Side-chain changes in a minibinder against a Pelagibacter BolA protein

The target is a BolA family transcriptional regulator from unclassified Candidatus Pelagibacter.

Target sequence: MNINELILNIEKKLKKEIPAEKIEIRDKTYLHKGHSSHTEGKHHIFLSIKCEELKKMSRIKYTKKIYKILDFEMKNFIHSIVIKLL

Starting binder sequence: NNEGGVVIIRLEDDEFKPILYIQPDPESGKLAVLVQVESKLGELYDIFFRAKNLKEVIEDLKFVLELIKEEEAQ

Structure prediction before any mutation:
Amino acid sequence: MNINELILNIEKKLKKEIPAEKIEIRDKTYLHKGHSSHTEGKHHIFLSIKCEELKKMSRIKYTKKIYKILDFEMKNFIHSIVIKLL
Amino acid sequence: NNEGGVVIIRLEDDEFKPILYIQPDPESGKLAVLVQVESKLGELYDIFFRAKNLKEVIEDLKFVLELIKEEEAQ
Repeated sequence: MNINELILNIEKKLKKEIPAEKIEIRDKTYLHKGHSSHTEGKHHIFLSIKCEELKKMSRIKYTKKIYKILDFEMKNFIHSIVIKLL
Repeated sequence: NNEGGVVIIRLEDDEFKPILYIQPDPESGKLAVLVQVESKLGELYDIFFRAKNLKEVIEDLKFVLELIKEEEAQ
């Protein structure tokens, strides 16, 4: 899956399940280039989310919620995800 | 079962206040690593990755530091 398709899938899944005011997704794989062969073909995603419902949750709860929504992508296309909650 | 497998590490840092949660992930056979960071600007970053060994944990943590520095430099 190319990065543009991955970003669109992540955005679609998150918007469907989370009442976010704002979702911004950026590919940060360029910061990890040349490190480990296990990261080849997988992406490093930066996710900015503005959502009052998530802010009411503990950090463990909202990270687990997001990971479950993106379970397929986390297994197949994402090596690391960084979440900034606005 | 996560009762015997979670390692929690709290570090004092001039730039960050990281907390690392590390536990086995039986589905992948790797270590599941969750990093909670609060920057000096008060921004909260939550990072997740799976790492096969300690070297990969170190490499991924270096990446996280670079990413947060880039984000906060605008």

All structures and binding outcomes here are computed predictions, and none comes from an experiment.

Round 1 applies E71A to the starting binder, and predicted affinity falls sharply. On the binder's helix, E71 forms salt bridges with target R26 and K84 and rests against target F46. Alanine makes no steady contact, which suggests that this basic patch favors a long, acidic partner. The starting binder remains the reference, meaning the best design so far, on which each round builds.

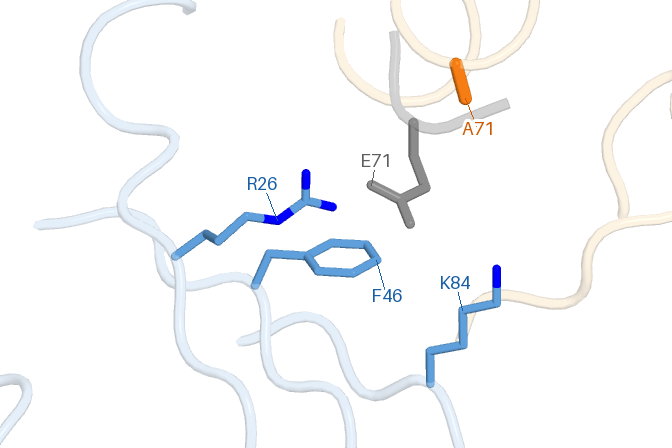
E71A beside target R26, F46 and K84, with the old side chain gray, the new one orange and target residues blue. Only one of the repeated predictions is pictured each time, with dashes for its possible hydrogen bonds; only those that persist from model to model count as bonds in the text.

Round 2 combines D46Y, F49T, E59L and F63H, and the variant is predicted to bind far worse. In binder strand 4, Y46 loses the aspartate's salt bridge to target R59 and hydrogen bond to target Y62. Binder H63 keeps only target H44, T49 gains a hydrogen bond to the target H79 backbone, and L59 has no steady partner. The pose shifts, and no single change can be blamed.

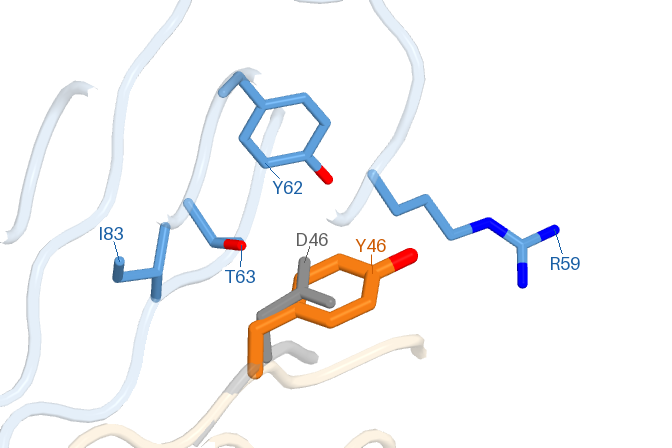
D46Y beside target R59, Y62, T63 and I83.

Round 3 introduces F48L, and the binder is now expected to bind more readily. This strand 4 residue keeps its backbone pairing with target I81 and its contact with target Y67, while its side chain trades target M74 for I81. A branched aliphatic group may fit this hydrophobic spot better than a flat ring. F48L enters the reference.

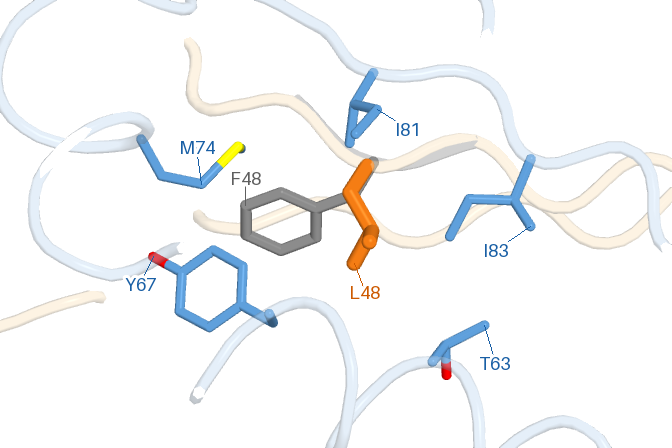
F48L among target T63, Y67, M74, I81 and I83.

In round 4, with R50Y and F63K, the binder's modelled hold on the target is stronger. Binder R50, in strand 4, hydrogen-bonds to target Y67 and M74 but lies near the like charge of target K42. Tyrosine instead lies against target Y67, M74 and K75 and hydrogen-bonds to D71. The pose shifts, and binder K63 gives up the phenylalanine's contacts. The tyrosine is the likelier source of the gain, though it is not isolated. Both changes are carried forward.

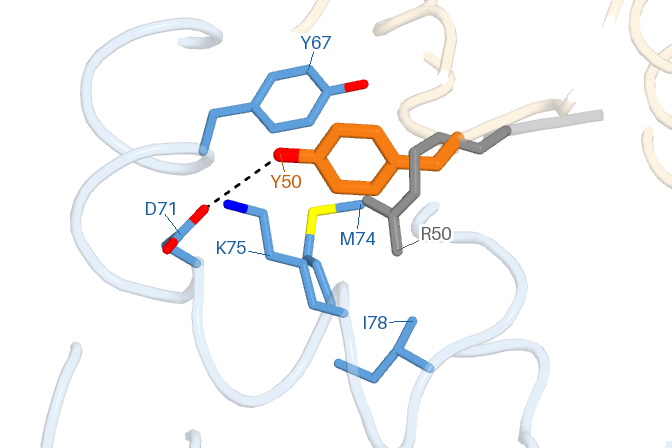
R50Y beside target Y67, D71, M74 and K75.

Round 5 checks Y45F with F49Y in silico, and the pair looks like a large downgrade. Both strand 4 residues keep their contacts, and F45 adds target F46. Meanwhile binder L67 and I68 lose touch with that same F46, and I68 with target V82. These modest differences do not readily explain so large a drop.

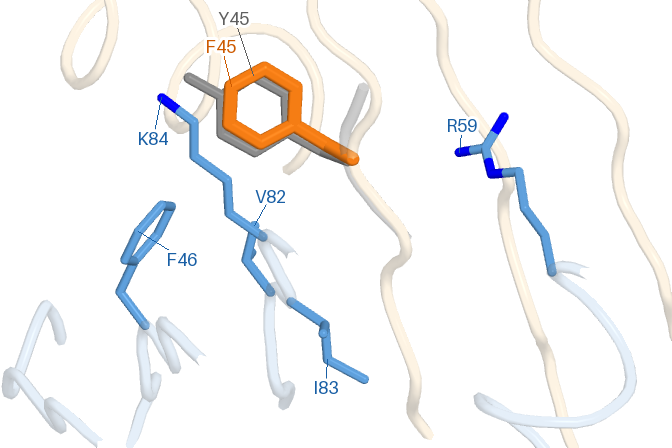
Y45F beside target F46, R59, V82 and K84.

In round 6, predicted affinity for the Y45W and D46I variant goes down steeply. No reliable pose emerges, so its contacts are unknown. Isoleucine cannot reproduce the salt bridge from binder D46 to target R59, and tryptophan may be too bulky where binder Y45 meets target V82 and K84.

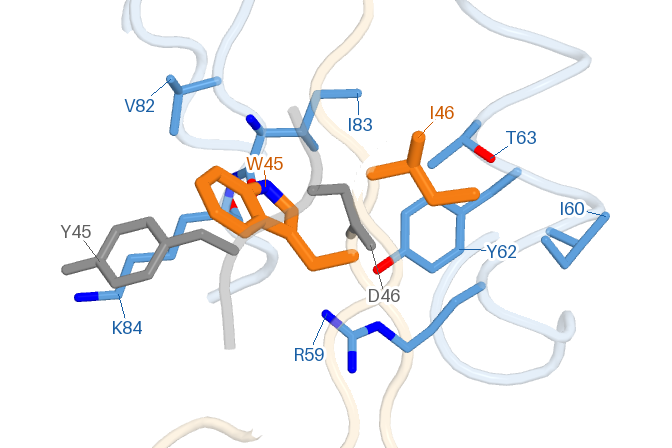
Y45W and D46I laid onto the reference pose, near target R59, Y62, V82 and K84.

With Y21W, L34I, L44E and Y45F in round 7, affinity is expected to decrease greatly. In the reference, binder Y21, L34 and L44 reach from neighboring strands to target I60, T63 and R59, respectively, and Y45 meets target V82 and K84. The variant cannot be placed with confidence, perhaps because so much of this sheet surface is reshaped at once.

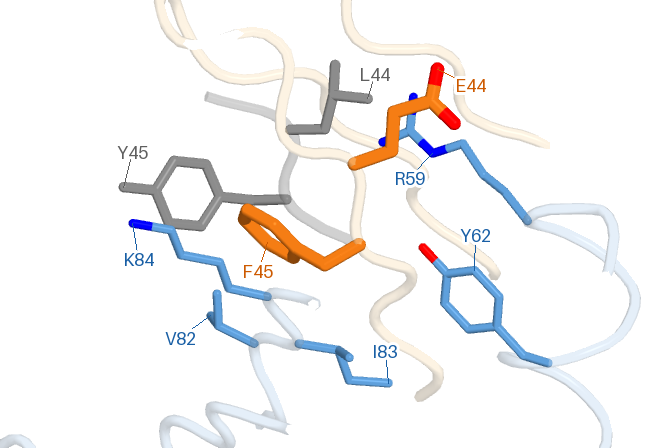
Y45F and L44E laid onto the reference pose, near target R59, Y62, V82 and K84.

Round 8 pairs E27D with D60K, and the variant is predicted to bind about the same. Shortening binder loop residue 27 removes both a salt bridge to target K75 and a close approach to the like charge of target D71, effects that may cancel. Binder position 60 only grazes target H79 with either charge. Neither change is kept.

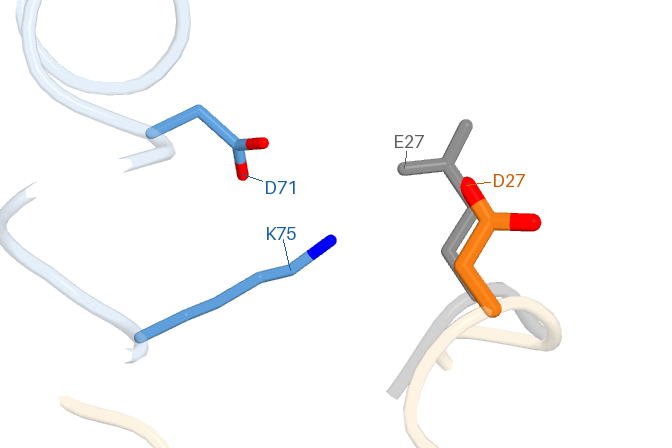
E27D beside target D71 and K75.

Round 9 introduces A32R, and the binder is expected to bind much as before. In strand 3, arginine lies against target Y67, which alanine scarcely reaches. The added contact brings no evident benefit, and the reference stands.

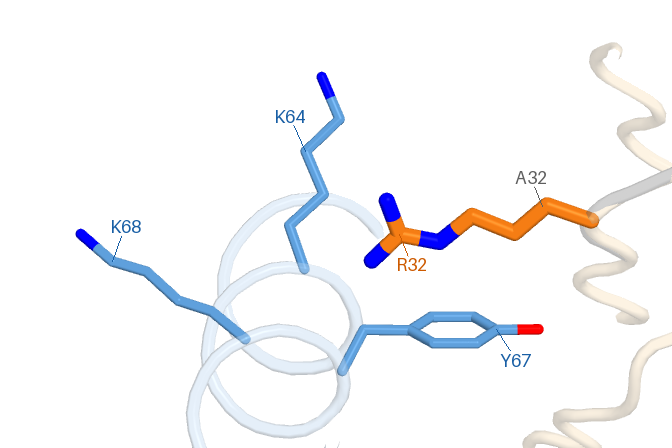
A32R beside target K64, Y67 and K68.

In round 10, with P18I, D60N, V64A and L67E, the binder's computed hold is stronger. On the binder helix, L67 rests on target H44 and F46, whereas E67 lies against target K28, L31 and H32 and hydrogen-bonds to H32 and H44. Binder N60 gains a hydrogen bond to target H79, A64 only brushes target V82, and position 18 still makes no steady contact. Polar partners plausibly suit the target's histidines, although the credit cannot be divided. All four changes enter the reference.

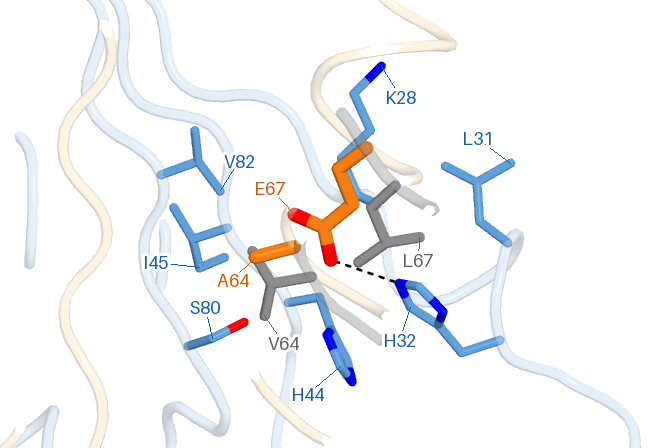
L67E and V64A beside target K28, L31, H32, H44 and V82.

Round 11 checks K30L, L48K, Y50R and E67I in silico, and the set looks like a downgrade. Binder K48 keeps its backbone pairing but loses the leucine's contacts with target T63, I66 and I83. Binder R50 hardly reaches the target, and I67 cannot hydrogen-bond to target H32 or H44. These losses presumably outweigh any relief from removing binder K30 near target K42.

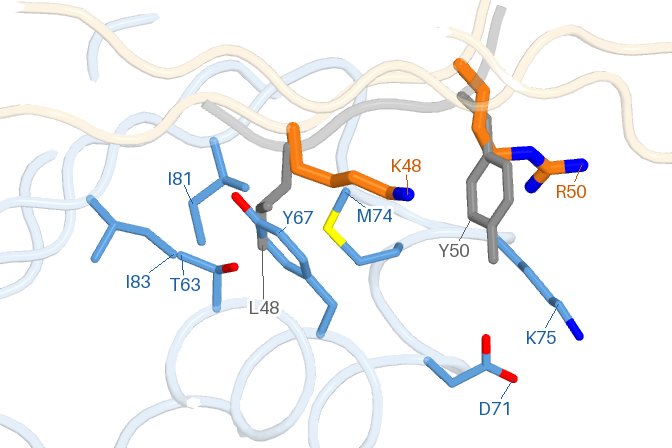
L48K and Y50R beside target T63, Y67, D71, M74 and I81.

In round 12, predicted affinity for the A64I variant goes down. Alanine on the binder helix skims target V82, while isoleucine presses on target H44. Elsewhere, binder V33 and F49 lose their backbone hydrogen bonds to target Y67, although binder Y50 gains a bond to it. The extra bulk may disturb how the neighboring sheet sits.

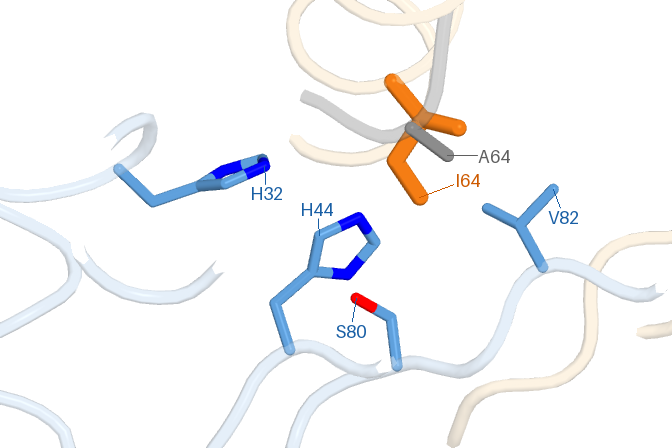
A64I beside target H32, H44, S80 and V82.

With E56N, K63H, E67Y and Q74Y in round 13, affinity is expected to drop sharply, and no dependable pose is found. Binder E56 and Q74 have no steady contacts in the reference, whereas K63 and E67 both engage target H32 and H44. Placing rings at 63 and 67 is therefore the more plausible cause.

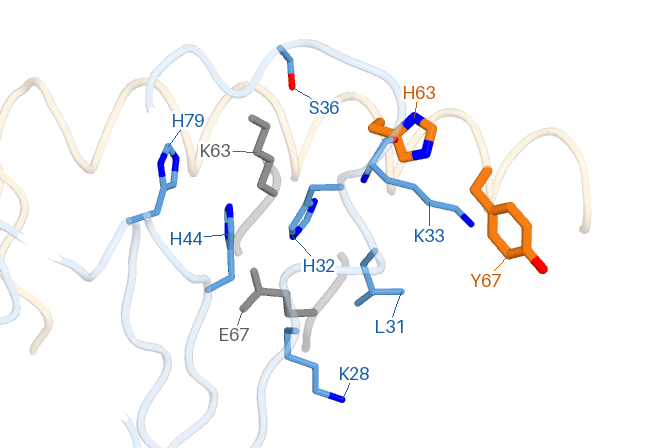
E67Y and K63H laid onto the reference pose, near target K28, L31, H32 and H44.

Round 14 combines L44I, Y50F, E66D and E70W, and the variant is predicted to bind about equally well. Binder I44 preserves the leucine's contacts, and position 66 stays peripheral. Binder F50 loses the hydrogen bond to target D71 but still covers target Y67, M74 and K75, hinting that the ring matters more than the hydroxyl. Binder W70 lies on target K28 and L31, without the glutamate's polar links to K28 and Y30. None of these changes is kept.

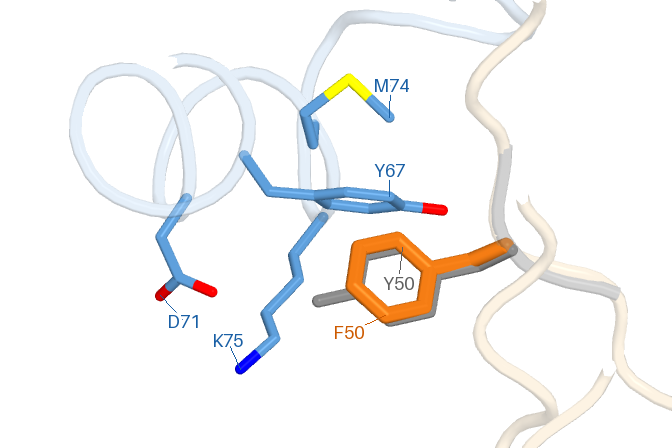
Y50F beside target Y67, D71, M74 and K75.

Round 15 introduces E27M, L48A, Y50G and E56R, and the binder is expected to bind far less readily. Its pose is uncertain. In the reference, binder L48 and Y50 cover a surface that includes target I66, Y67 and M74, which alanine and glycine would probably leave bare. Binder M27 also cannot form a salt bridge with target K75.

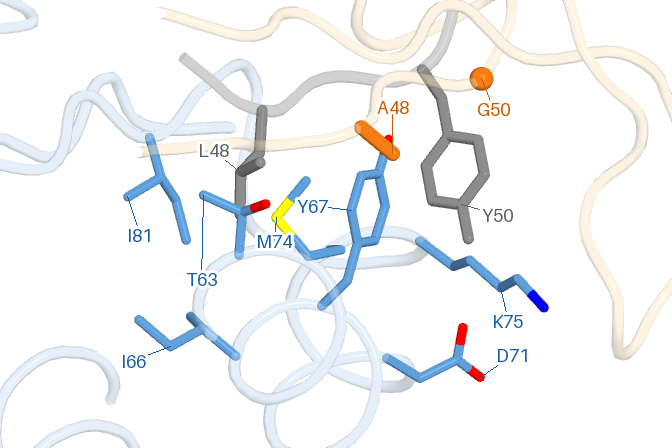
L48A and Y50G laid onto the reference pose, near target T63, I66, Y67 and M74.

In round 16, with Y50R and K63F, the modelled hold is far weaker, and no trustworthy pose results. Both changes restore starting residues, removing the ring that covers target Y67 and M74 and adding one near target H32 and H44. Earlier designs accommodate this pair, so context apparently matters, and binder F63 might now compete for space with binder E67.

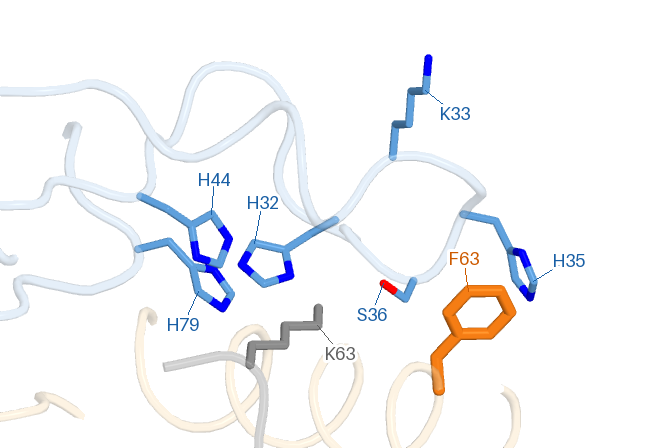
K63F laid onto the reference pose, near target H32, H35, H44 and H79.

Round 17 checks V33G in silico, and it looks roughly neutral. This strand 3 position hydrogen-bonds to target Y67 through its backbone, and glycine keeps that bond, which probably explains the tolerance. The reference retains valine.

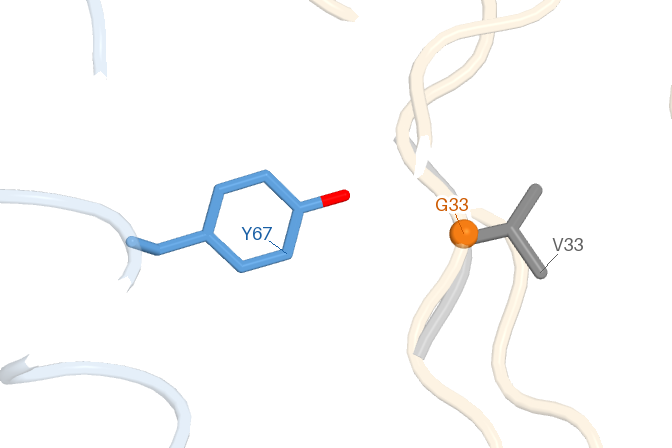
V33G beside target Y67.

In round 18, predicted affinity for the D25E, E67R, E70Q and E71Q variant falls steeply, with no reliable pose. In the reference, binder D25 pairs with target K75, and E70 and E71 form the helix's salt bridges to the target's R26 and K28 patch. D25E conserves charge, but the other changes strip acids from the helix and add a positive charge beside that patch, a likely mismatch.

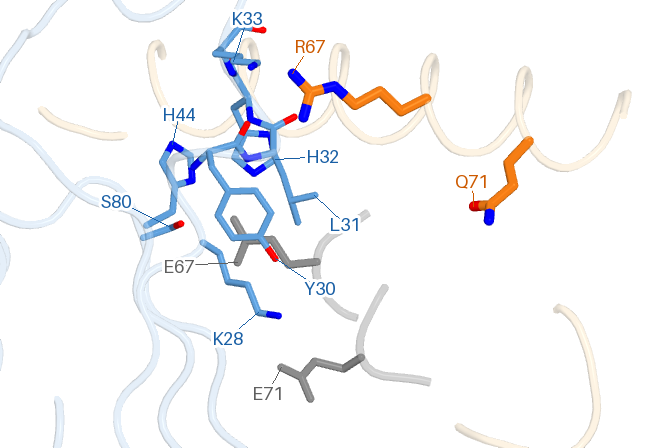
E67R and E71Q laid onto the reference pose, near target K28, Y30, H32 and H44.

With D46G in round 19, affinity is expected to decrease greatly. Glycine loses the salt bridge to target R59, the hydrogen bond to target Y62 and the contact with target T63. The pose shifts, and the residue's backbone partner switches from target I83 to I81. This isolated change suggests that the aspartate helps hold strand 4 in register.

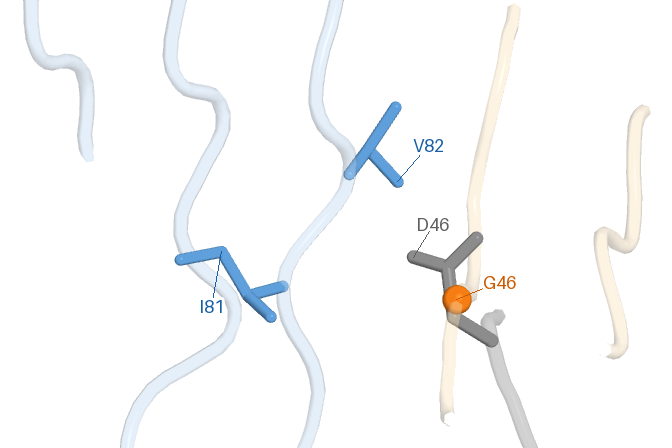
D46G near target I81 and V82, with the old binder laid onto the new pose.

The best design overall is the round 10 variant, which is predicted to bind far better than the start and has a confidently modelled interface. It carries P18I, F48L, R50Y, D60N, F63K, V64A and L67E.

Final binder sequence: NNEGGVVIIRLEDDEFKIILYIQPDPESGKLAVLVQVESKLGELYDILFYAKNLKEVIENLKKALEEIKEEEAQ

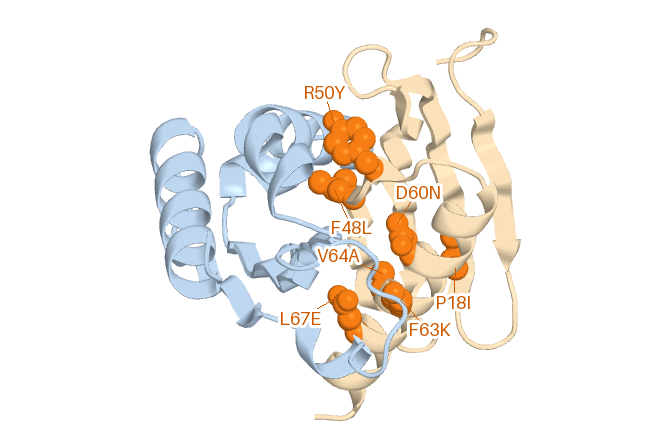
The final complex, with the target pale blue, the binder pale orange and side chains that differ from the start as orange spheres.

The predictions favor a binder whose strand 4 pairs with the backbone of target I81 and I83. Along that strand they favor aspartate at 46 for target R59 and Y62, leucine at 48 for the hydrophobic surface around target I66 and Y67, and an aromatic ring at 50 over target Y67, M74 and K75. Tyrosine is the safest choice at 45, although its replacements are never tested alone.

On the binder helix, the predictions favor glutamate at 71 facing the target's basic patch and a small residue at 64. Asparagine at 60 and glutamate at 67 appear to suit the target's histidines, on evidence from combined changes only. The features to avoid are loss of the acids at 46 or 71 and added bulk at 64 and, less certainly, positive charge at 48, 50 or 67, very small residues at 48 and 50, and a ring at 63 alongside binder E67.